Biochemist: The target is a DUF551 domain-containing protein from Paenibacillus: MIEWRKYDPTDRSIPSHVDHIVTNGRNTLIAQHASIPGKGKYGWRINNALIPWVTHWSPINKPGEEEA

The starting nanobody, numbered sequentially along its chain, is: QVQLVESGGGSVQAGGSLRLSCAASGRLSSNYLMAWFRQAPGKERENVAVINWNGDRTYYAESVKGRFTISRDNAKNTVYLQMNSLKPEDTAVYYCAAIGFYYSGGYYARGSTYWGQGTQVTVSS

Co-folded model of the target and the binder:
Amino acid sequence: MIEWRKYDPTDRSIPSHVDHIVTNGRNTLIAQHASIPGKGKYGWRINNALIPWVTHWSPINKPGEEEA
Amino acid sequence: QVQLVESGGGSVQAGGSLRLSCAASGRLSSNYLMAWFRQAPGKERENVAVINWNGDRTYYAESVKGRFTISRDNAKNTVYLQMNSLKPEDTAVYYCAAIGFYYSGGYYARGSTYWGQGTQVTVSS
Repeated sequence: MIEWRKYDPTDRSIPSHVDHIVTNGRNTLIAQHASIPGKGKYGWRINNALIPWVTHWSPINKPGEEEA
Repeated sequence: QVQLVESGGGSVQAGGSLRLSCAASGRLSSNYLMAWFRQAPGKERENVAVINWNGDRTYYAESVKGRFTISRDNAKNTVYLQMNSLKPEDTAVYYCAAIGFYYSGGYYARGSTYWGQGTQVTVSS
């Protein structure tokens, strides 16, 4: 089960350059949280392309981690 | 291996309409979302619309909601973007994308992401 976390654009604890599961309740993708120089805002991205609809996110479970 | 080819771009006056097409060559599976992105000069590429495999779940960016409609024709392996009430701020290169996402073995995993080469849309005032 995915434990969704509400996305707060001001949250600076979200790891950058790490794949996360992101969703808006209808569509779900894997993206990275990052900013682009000169644009000023952190956002969720696939290949630097902005995914502007993210409301919740979650870490991806990794091999060898205990079952939740 | 999937190749995506966009067409239908061009120049239009504000208030006009255009319909973009994205033809896929190769095989896509139900694990793929189809999407339209755009990149205006000096701006980052951003998602404007998404459609799932079945075509029953769509998303639109607020800047295009009510004006753009994404659709797909699985028999033709083609995705469309109908753009109505065009504004100068819609001027951009529009890219089609196929975004893979699947769940296997207790993990969500990113599938391949495929991009077209883009089609120019220019909206003059």

Structural biologist: All structures and outcomes here are computed predictions, with nothing measured in a lab.

Biochemist: The first candidate is L33M/G106Y/R110G. Binder L33 touches target L29, G106 has no steady partner, and R110 salt-bridges target D19 and touches I30. Does binding rise?

Structural biologist: No, predicted binding falls sharply, and no reliable complex emerges. Losing the salt bridge may contribute, but the three effects can't be separated.

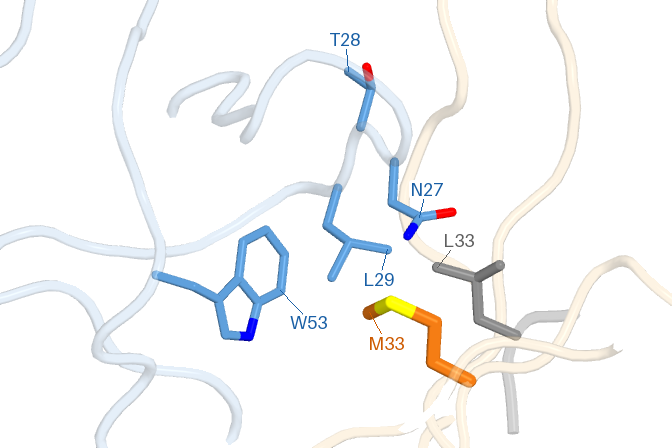
L33M near target N27, T28, L29 and W53, with the old side chain gray, the new one orange and target residues blue. The close-ups each come from a single predicted structure, whose polar contacts are dashed; the text follows the consensus of the predictions, so the two can differ.

Biochemist: Binder S112, in CDR3, makes no lasting target contact. How does binding shift, if at all, with S112P?

Structural biologist: It shifts downward in the prediction, leaving the binder's placement uncertain. Contacts don't explain that, though proline may restrict the loop's shape.

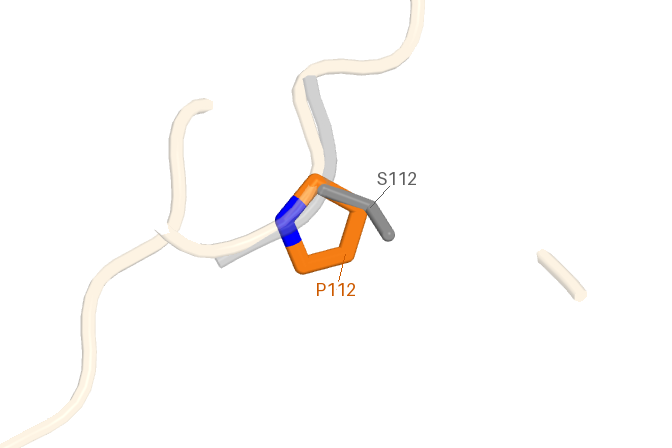
S112P, with no target residue close enough to draw.

Biochemist: Binder L33 meets target L29, Y59 meets target W53, and Y108 meets target I2 and I21. L33G/Y59L/Y108F: gain, loss, or wash?

Structural biologist: A large predicted loss, without a dependable pose. Shrinking two interface side chains may remove too much packing.

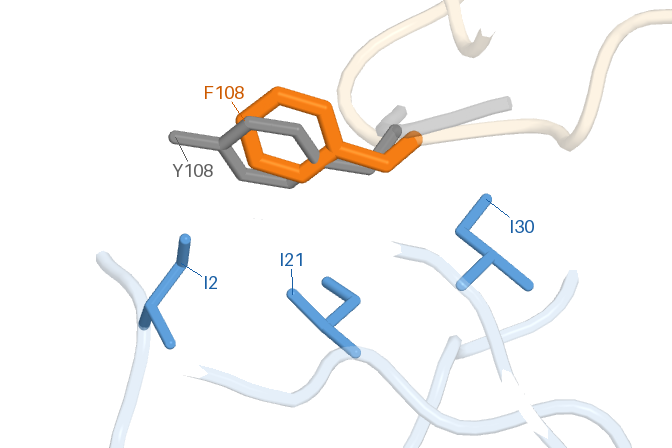
Y108F beside target I2, I21 and I30.

Biochemist: Binder R57, in CDR2, only grazes target R26 and N27. How does R57L look for binding?

Structural biologist: Poor: modelled binding deteriorates badly, and no convincing complex forms. Such faint contacts don't account for so large a drop.

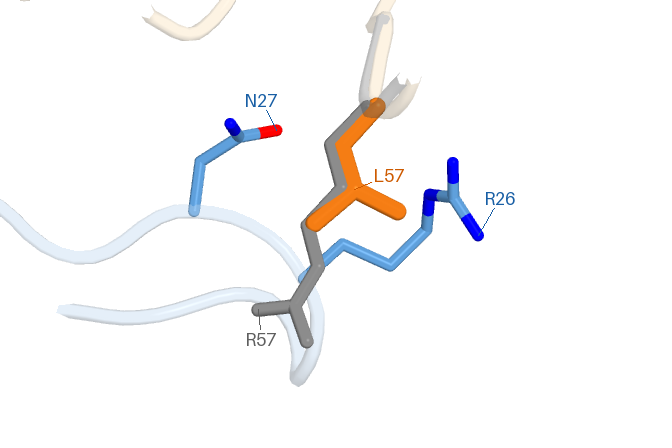
R57L overlaid on the earlier pose, near target R26 and N27.

Biochemist: L33Y enlarges the CDR1 residue resting on target L29. Is it worse than the working design?

Structural biologist: No, it is predicted to be about equivalent. Tyrosine still meets L29, suggesting room for a ring, and binder W115 gains a hydrogen bond to target N47. The starting sequence stays.

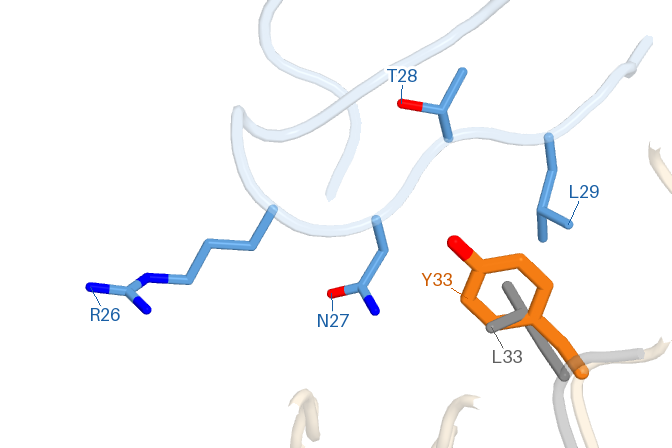
L33Y with target R26, N27, T28 and L29.

Biochemist: Binder L33 touches target L29, F101 covers target T28, L29 and I30, and T113 brushes target I46 and N47. Does binding rise after L33M/F101L/T113N?

Structural biologist: Yes, predicted binding rises, and this becomes the working design. M33 keeps target L29, L101 keeps T28 and I30, and N113 hydrogen-bonds to target N47. Binder W115 also bonds to that asparagine, and both it and binder F37 now reach target I46. The added polar contacts and packing may help, but no single substitution can take the credit.

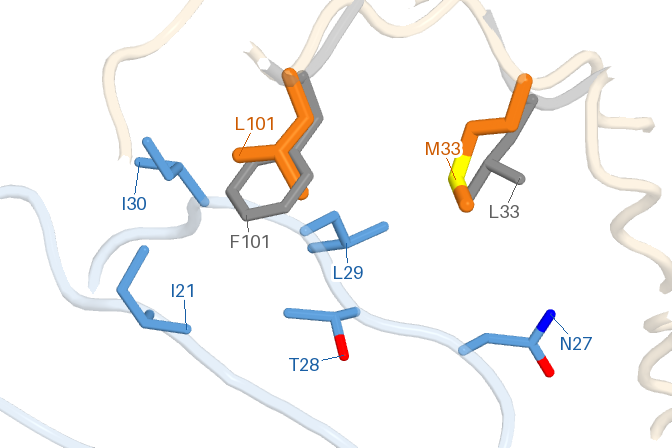
F101L and L33M with target I21, N27, T28, L29 and I30.

Biochemist: Binder T58 has a backbone hydrogen bond with target R26, Y59 lies against target W53, and I99 against target L29 and I46. Which way does T58N/Y59I/I99M move binding, if at all?

Structural biologist: Far downward, by the prediction. Without a trustworthy pose, I can't say which substitution is responsible.

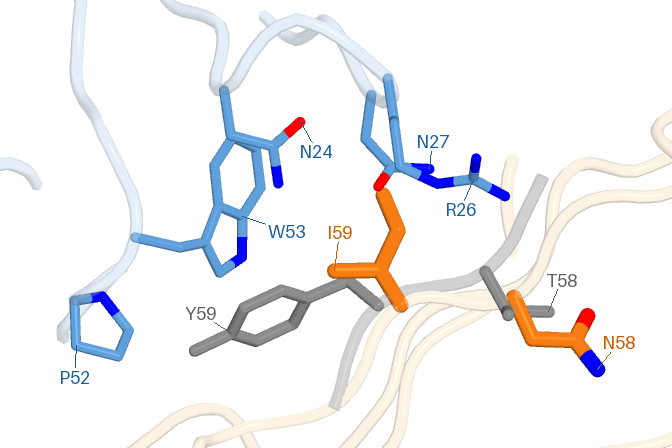
Y59I and T58N overlaid on the earlier pose, near target N24, R26, N27, P52 and W53.

Biochemist: Binder Y107, in CDR3, lies along target loop residues N61, K62 and P63. Is Y107F a gain, loss, or wash?

Structural biologist: A predicted wash, so tyrosine stays. Phenylalanine touches the same residues, suggesting that the hydroxyl adds little.

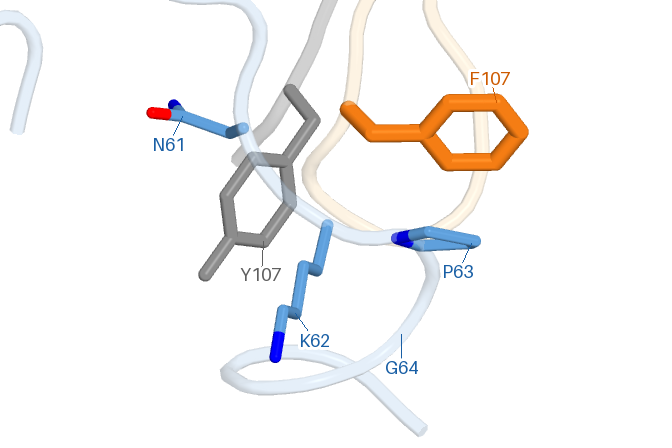
Y107F beside target N61, K62, P63 and G64.

Biochemist: Its neighbour Y108 sits against target I2 and I21. How does Y108D look?

Structural biologist: Very poor: computed binding drops steeply, with no reliable placement. A short, charged side chain probably can't replace a ring against two nonpolar isoleucines, and nearby target D19 may repel it.

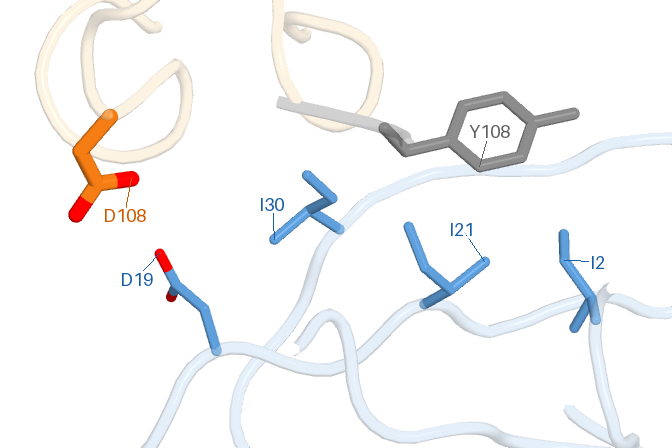
Y108D overlaid on the earlier pose, near target I2, D19, I21 and I30.

Biochemist: Binder R57 skims target R26 and N27, I99 contacts target L29 and I46, and R110 pairs with target D19 while touching I30. Is R57G/I99F/R110Y worse than the working design?

Structural biologist: Yes, it is predicted to be much worse. F99 keeps its partners, and binder G57 and N52 gain hydrogen bonds to target N27. Y110 retains target I30 but loses the salt bridge, a plausible but unisolated cause. Binder E46 also loses target L50, and W115 loses target I46.

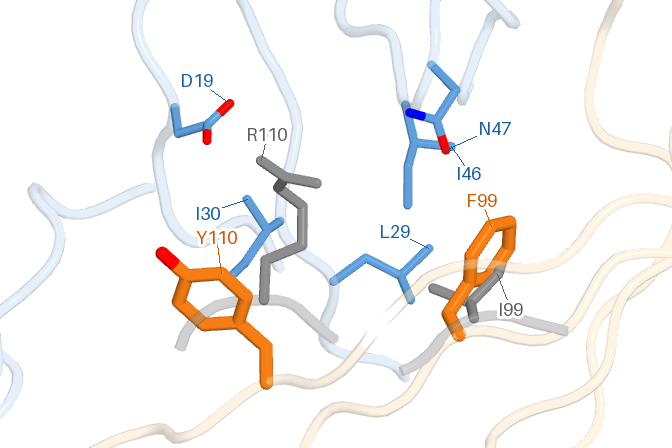
R110Y and I99F with target D19, L29, I30, I46 and N47.

Biochemist: Y59T replaces the CDR2 ring that leans on target W53. Does binding rise?

Structural biologist: Yes, predicted binding rises greatly, and Y59T joins the working design. T59 still touches W53 and adds hydrogen bonds to target N24 and N27, including a backbone bond with N27. Binder V50 now meets target N27 and W53. The smaller side chain probably lets CDR2 settle closer, with a hydroxyl suited to those asparagines.

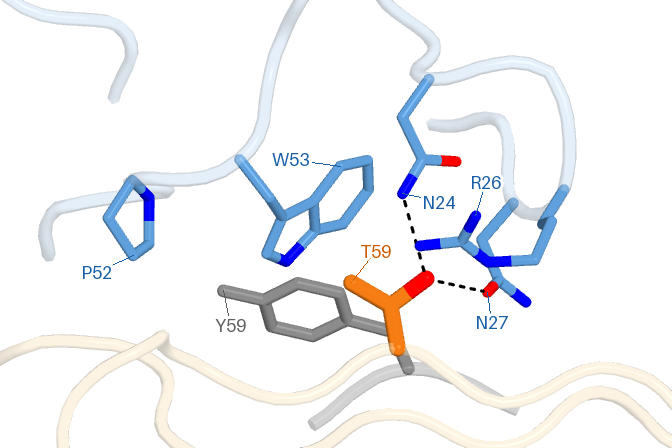
Y59T among target N24, R26, N27, P52 and W53.

Biochemist: In CDR3, I99 touches target L29 and I46, L101 touches target T28 and I30, and Y107 touches target N61 and K62. Does I99Y/L101Q/Y107W shift binding?

Structural biologist: Downward, in the model. Y99 keeps I46 but loses L29. Q101 hydrogen-bonds to the target backbone at T28 and I30 and contacts L29 and I30. W107 lies on target K62 and P63, and binder M33 reaches target N27. The new bonds may not repay the cost of burying polar groups on a nonpolar surface.

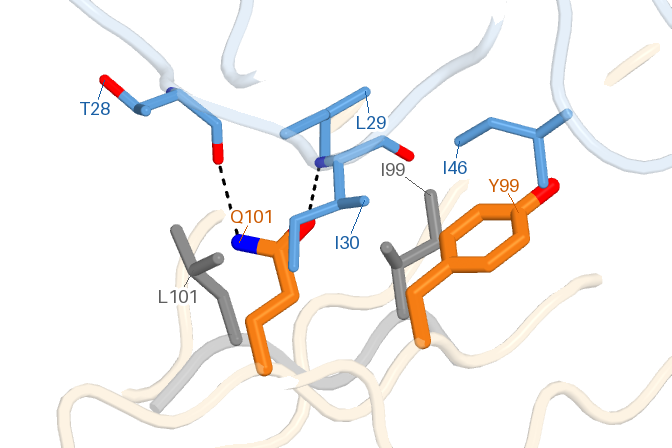
L101Q and I99Y with target T28, L29, I30 and I46.

Biochemist: Y108N puts an amide where the binder's ring meets target I2 and I21. Gain, loss, or wash?

Structural biologist: A predicted loss. N108 finds no steady partner, and binder L101, Y107 and R110 lose target T28, N61 and I30, respectively. The ring seems to brace the surrounding loop.

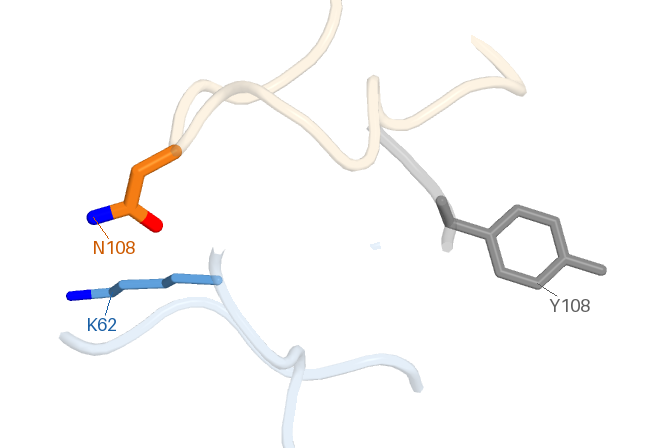
Y108N near target K62, with the old binder overlaid on the new pose.

Biochemist: Binder T58 shares a backbone hydrogen bond with target R26. How does T58V look?

Structural biologist: Unremarkable, with expected binding about unchanged, so it isn't kept. Valine only brushes target R26 and N27, which suggests that the bond is dispensable.

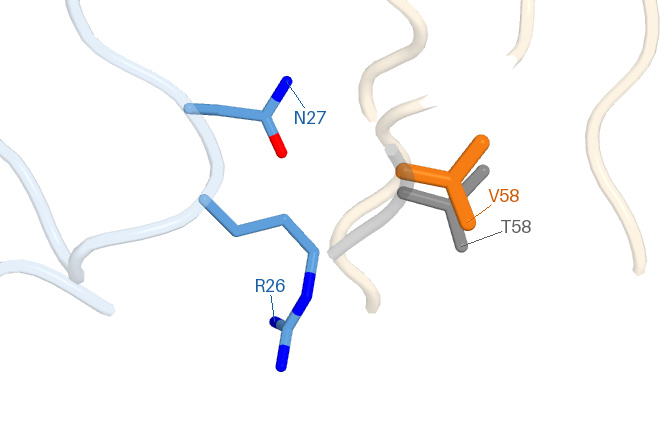
T58V beside target R26 and N27.

Biochemist: Binder R57 now rests on target R26 with a backbone bond to N27. T59 bonds to target N24 and N27 and touches W53, while I99 meets target L29 and I46. Is R57E/T59Y/I99L worse than the working design?

Structural biologist: Yes, far worse in the prediction. L99 keeps its partners, but E57 hardly reaches the target and Y59 retains only W53. Binder V50 loses target N27, and T58 loses its backbone bond. Undoing Y59T probably explains much of this, though the other substitutions may contribute.

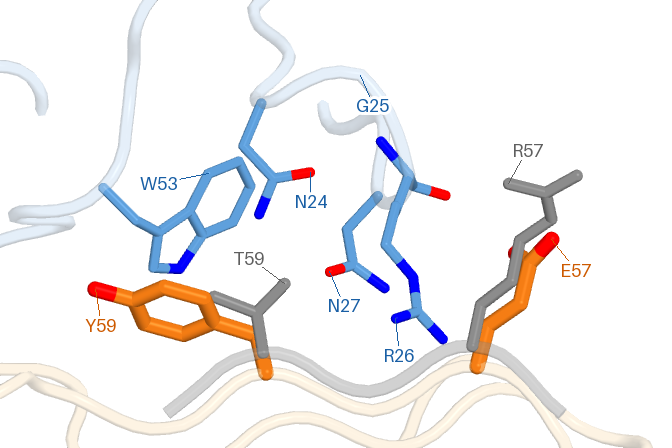
T59Y and R57E with target N24, G25, R26, N27 and W53.

Biochemist: Y108F alone removes the hydroxyl from the ring facing target I2 and I21. Does binding rise?

Structural biologist: No, predicted binding stays about flat, and tyrosine remains. Phenylalanine holds both isoleucines. Given the aspartate and asparagine results, the nonpolar ring appears to be what matters.

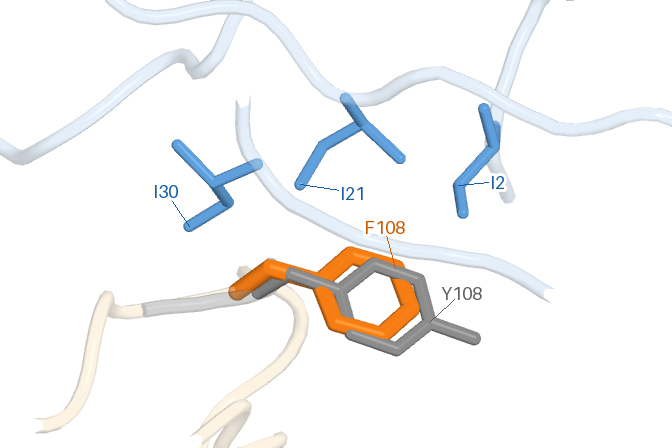
Y108F with target I2, I21 and I30.

Biochemist: T58Y adds bulk at the binder's backbone bond to target R26. How does binding shift, if at all?

Structural biologist: It doesn't shift appreciably in the model, so T58 stays. The bond persists, probably because it needs no particular side chain.

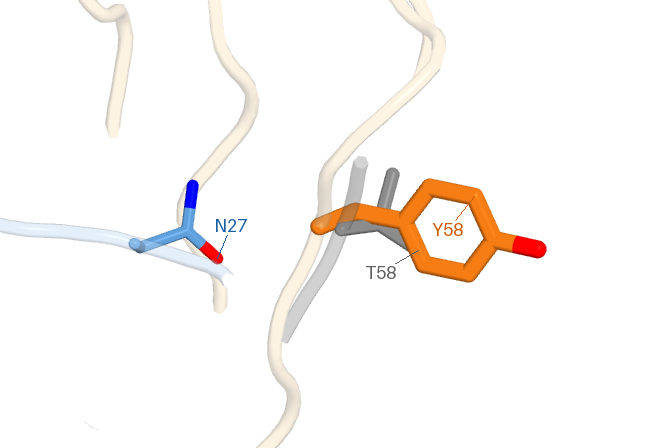
T58Y near target N27.

Biochemist: Binder M33 touches target L29, T58 bonds to target R26, and Y107 meets target N61 and K62. M33F/T58I/Y107F: gain, loss, or wash?

Structural biologist: A computed wash, and none is carried forward. F33 contacts target N27 and L29, I58 grazes target R26 and N27, and F107 lies on target N61 and P63. That fits the tolerance seen with single substitutions at these positions.

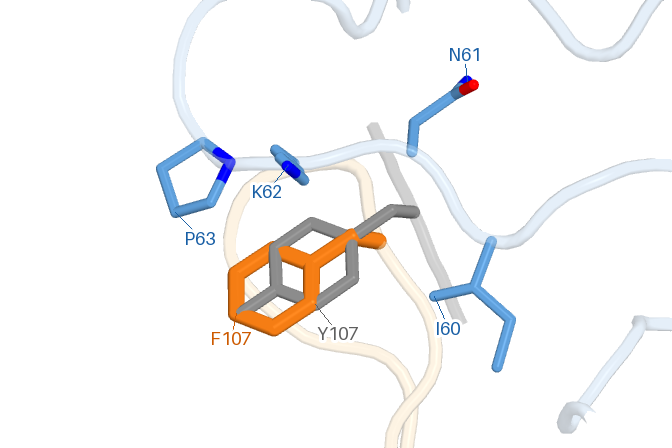
Y107F with target I60, N61, K62 and P63.

Biochemist: T58S trims a methyl from the residue bonded to target R26. How does this candidate look?

Structural biologist: Predicted binding is essentially unchanged, and the working design stands. Serine keeps the backbone bond, so the methyl seems unimportant.

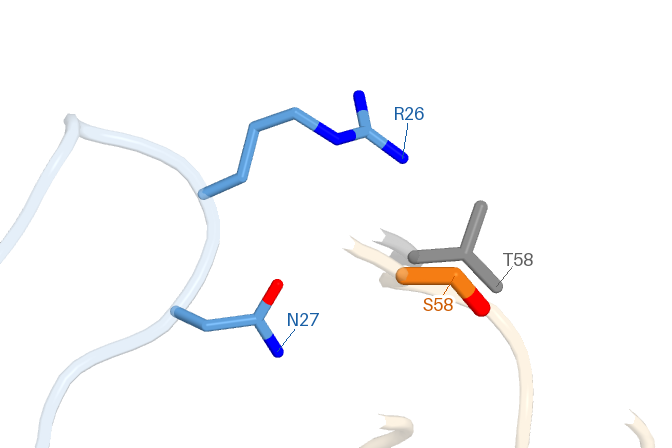
T58S beside target R26 and N27.

Biochemist: Which design is best overall?

Structural biologist: The one carrying L33M/Y59T/F101L/T113N, which has a confidently modelled interface and far better predicted binding than the start: QVQLVESGGGSVQAGGSLRLSCAASGRLSSNYMMAWFRQAPGKERENVAVINWNGDRTTYAESVKGRFTISRDNAKNTVYLQMNSLKPEDTAVYYCAAIGLYYSGGYYARGSNYWGQGTQVTVSS

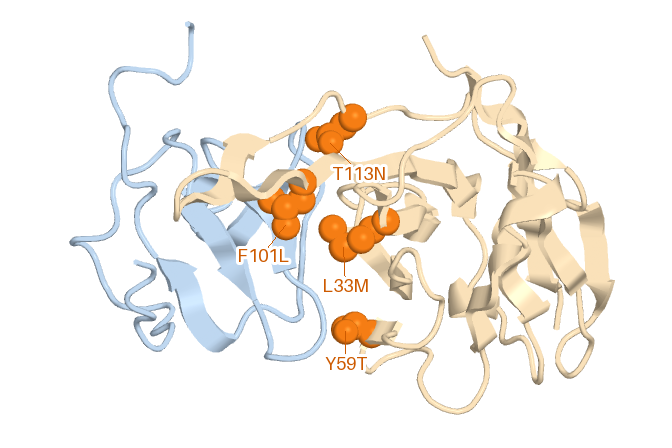
The whole final complex, with the target pale blue, the binder pale orange and side chains that differ from the start as orange spheres.

Biochemist: What does this target want from a binder?

Structural biologist: The predictions most clearly favor a small hydrogen-bonding threonine at binder 59, facing target N24, N27 and W53, and an aromatic ring at 108, against target I2 and I21. With evidence only from combined substitutions, they also favor aliphatic residues at 99 and 101 on the target's strands, arginine at 110 opposite target D19, and asparagine at 113 beside target N47. Binder framework residues F37 and E44 through N47 hold the region around target L50, though no candidate varies them.

Binder 33 accepts several large hydrophobic side chains, 107 takes tyrosine or phenylalanine, and 58 is broadly tolerant. The predictions argue against small polar or acidic residues at 108, proline at 112, leucine in place of R57, and a return to bulky tyrosine at 59.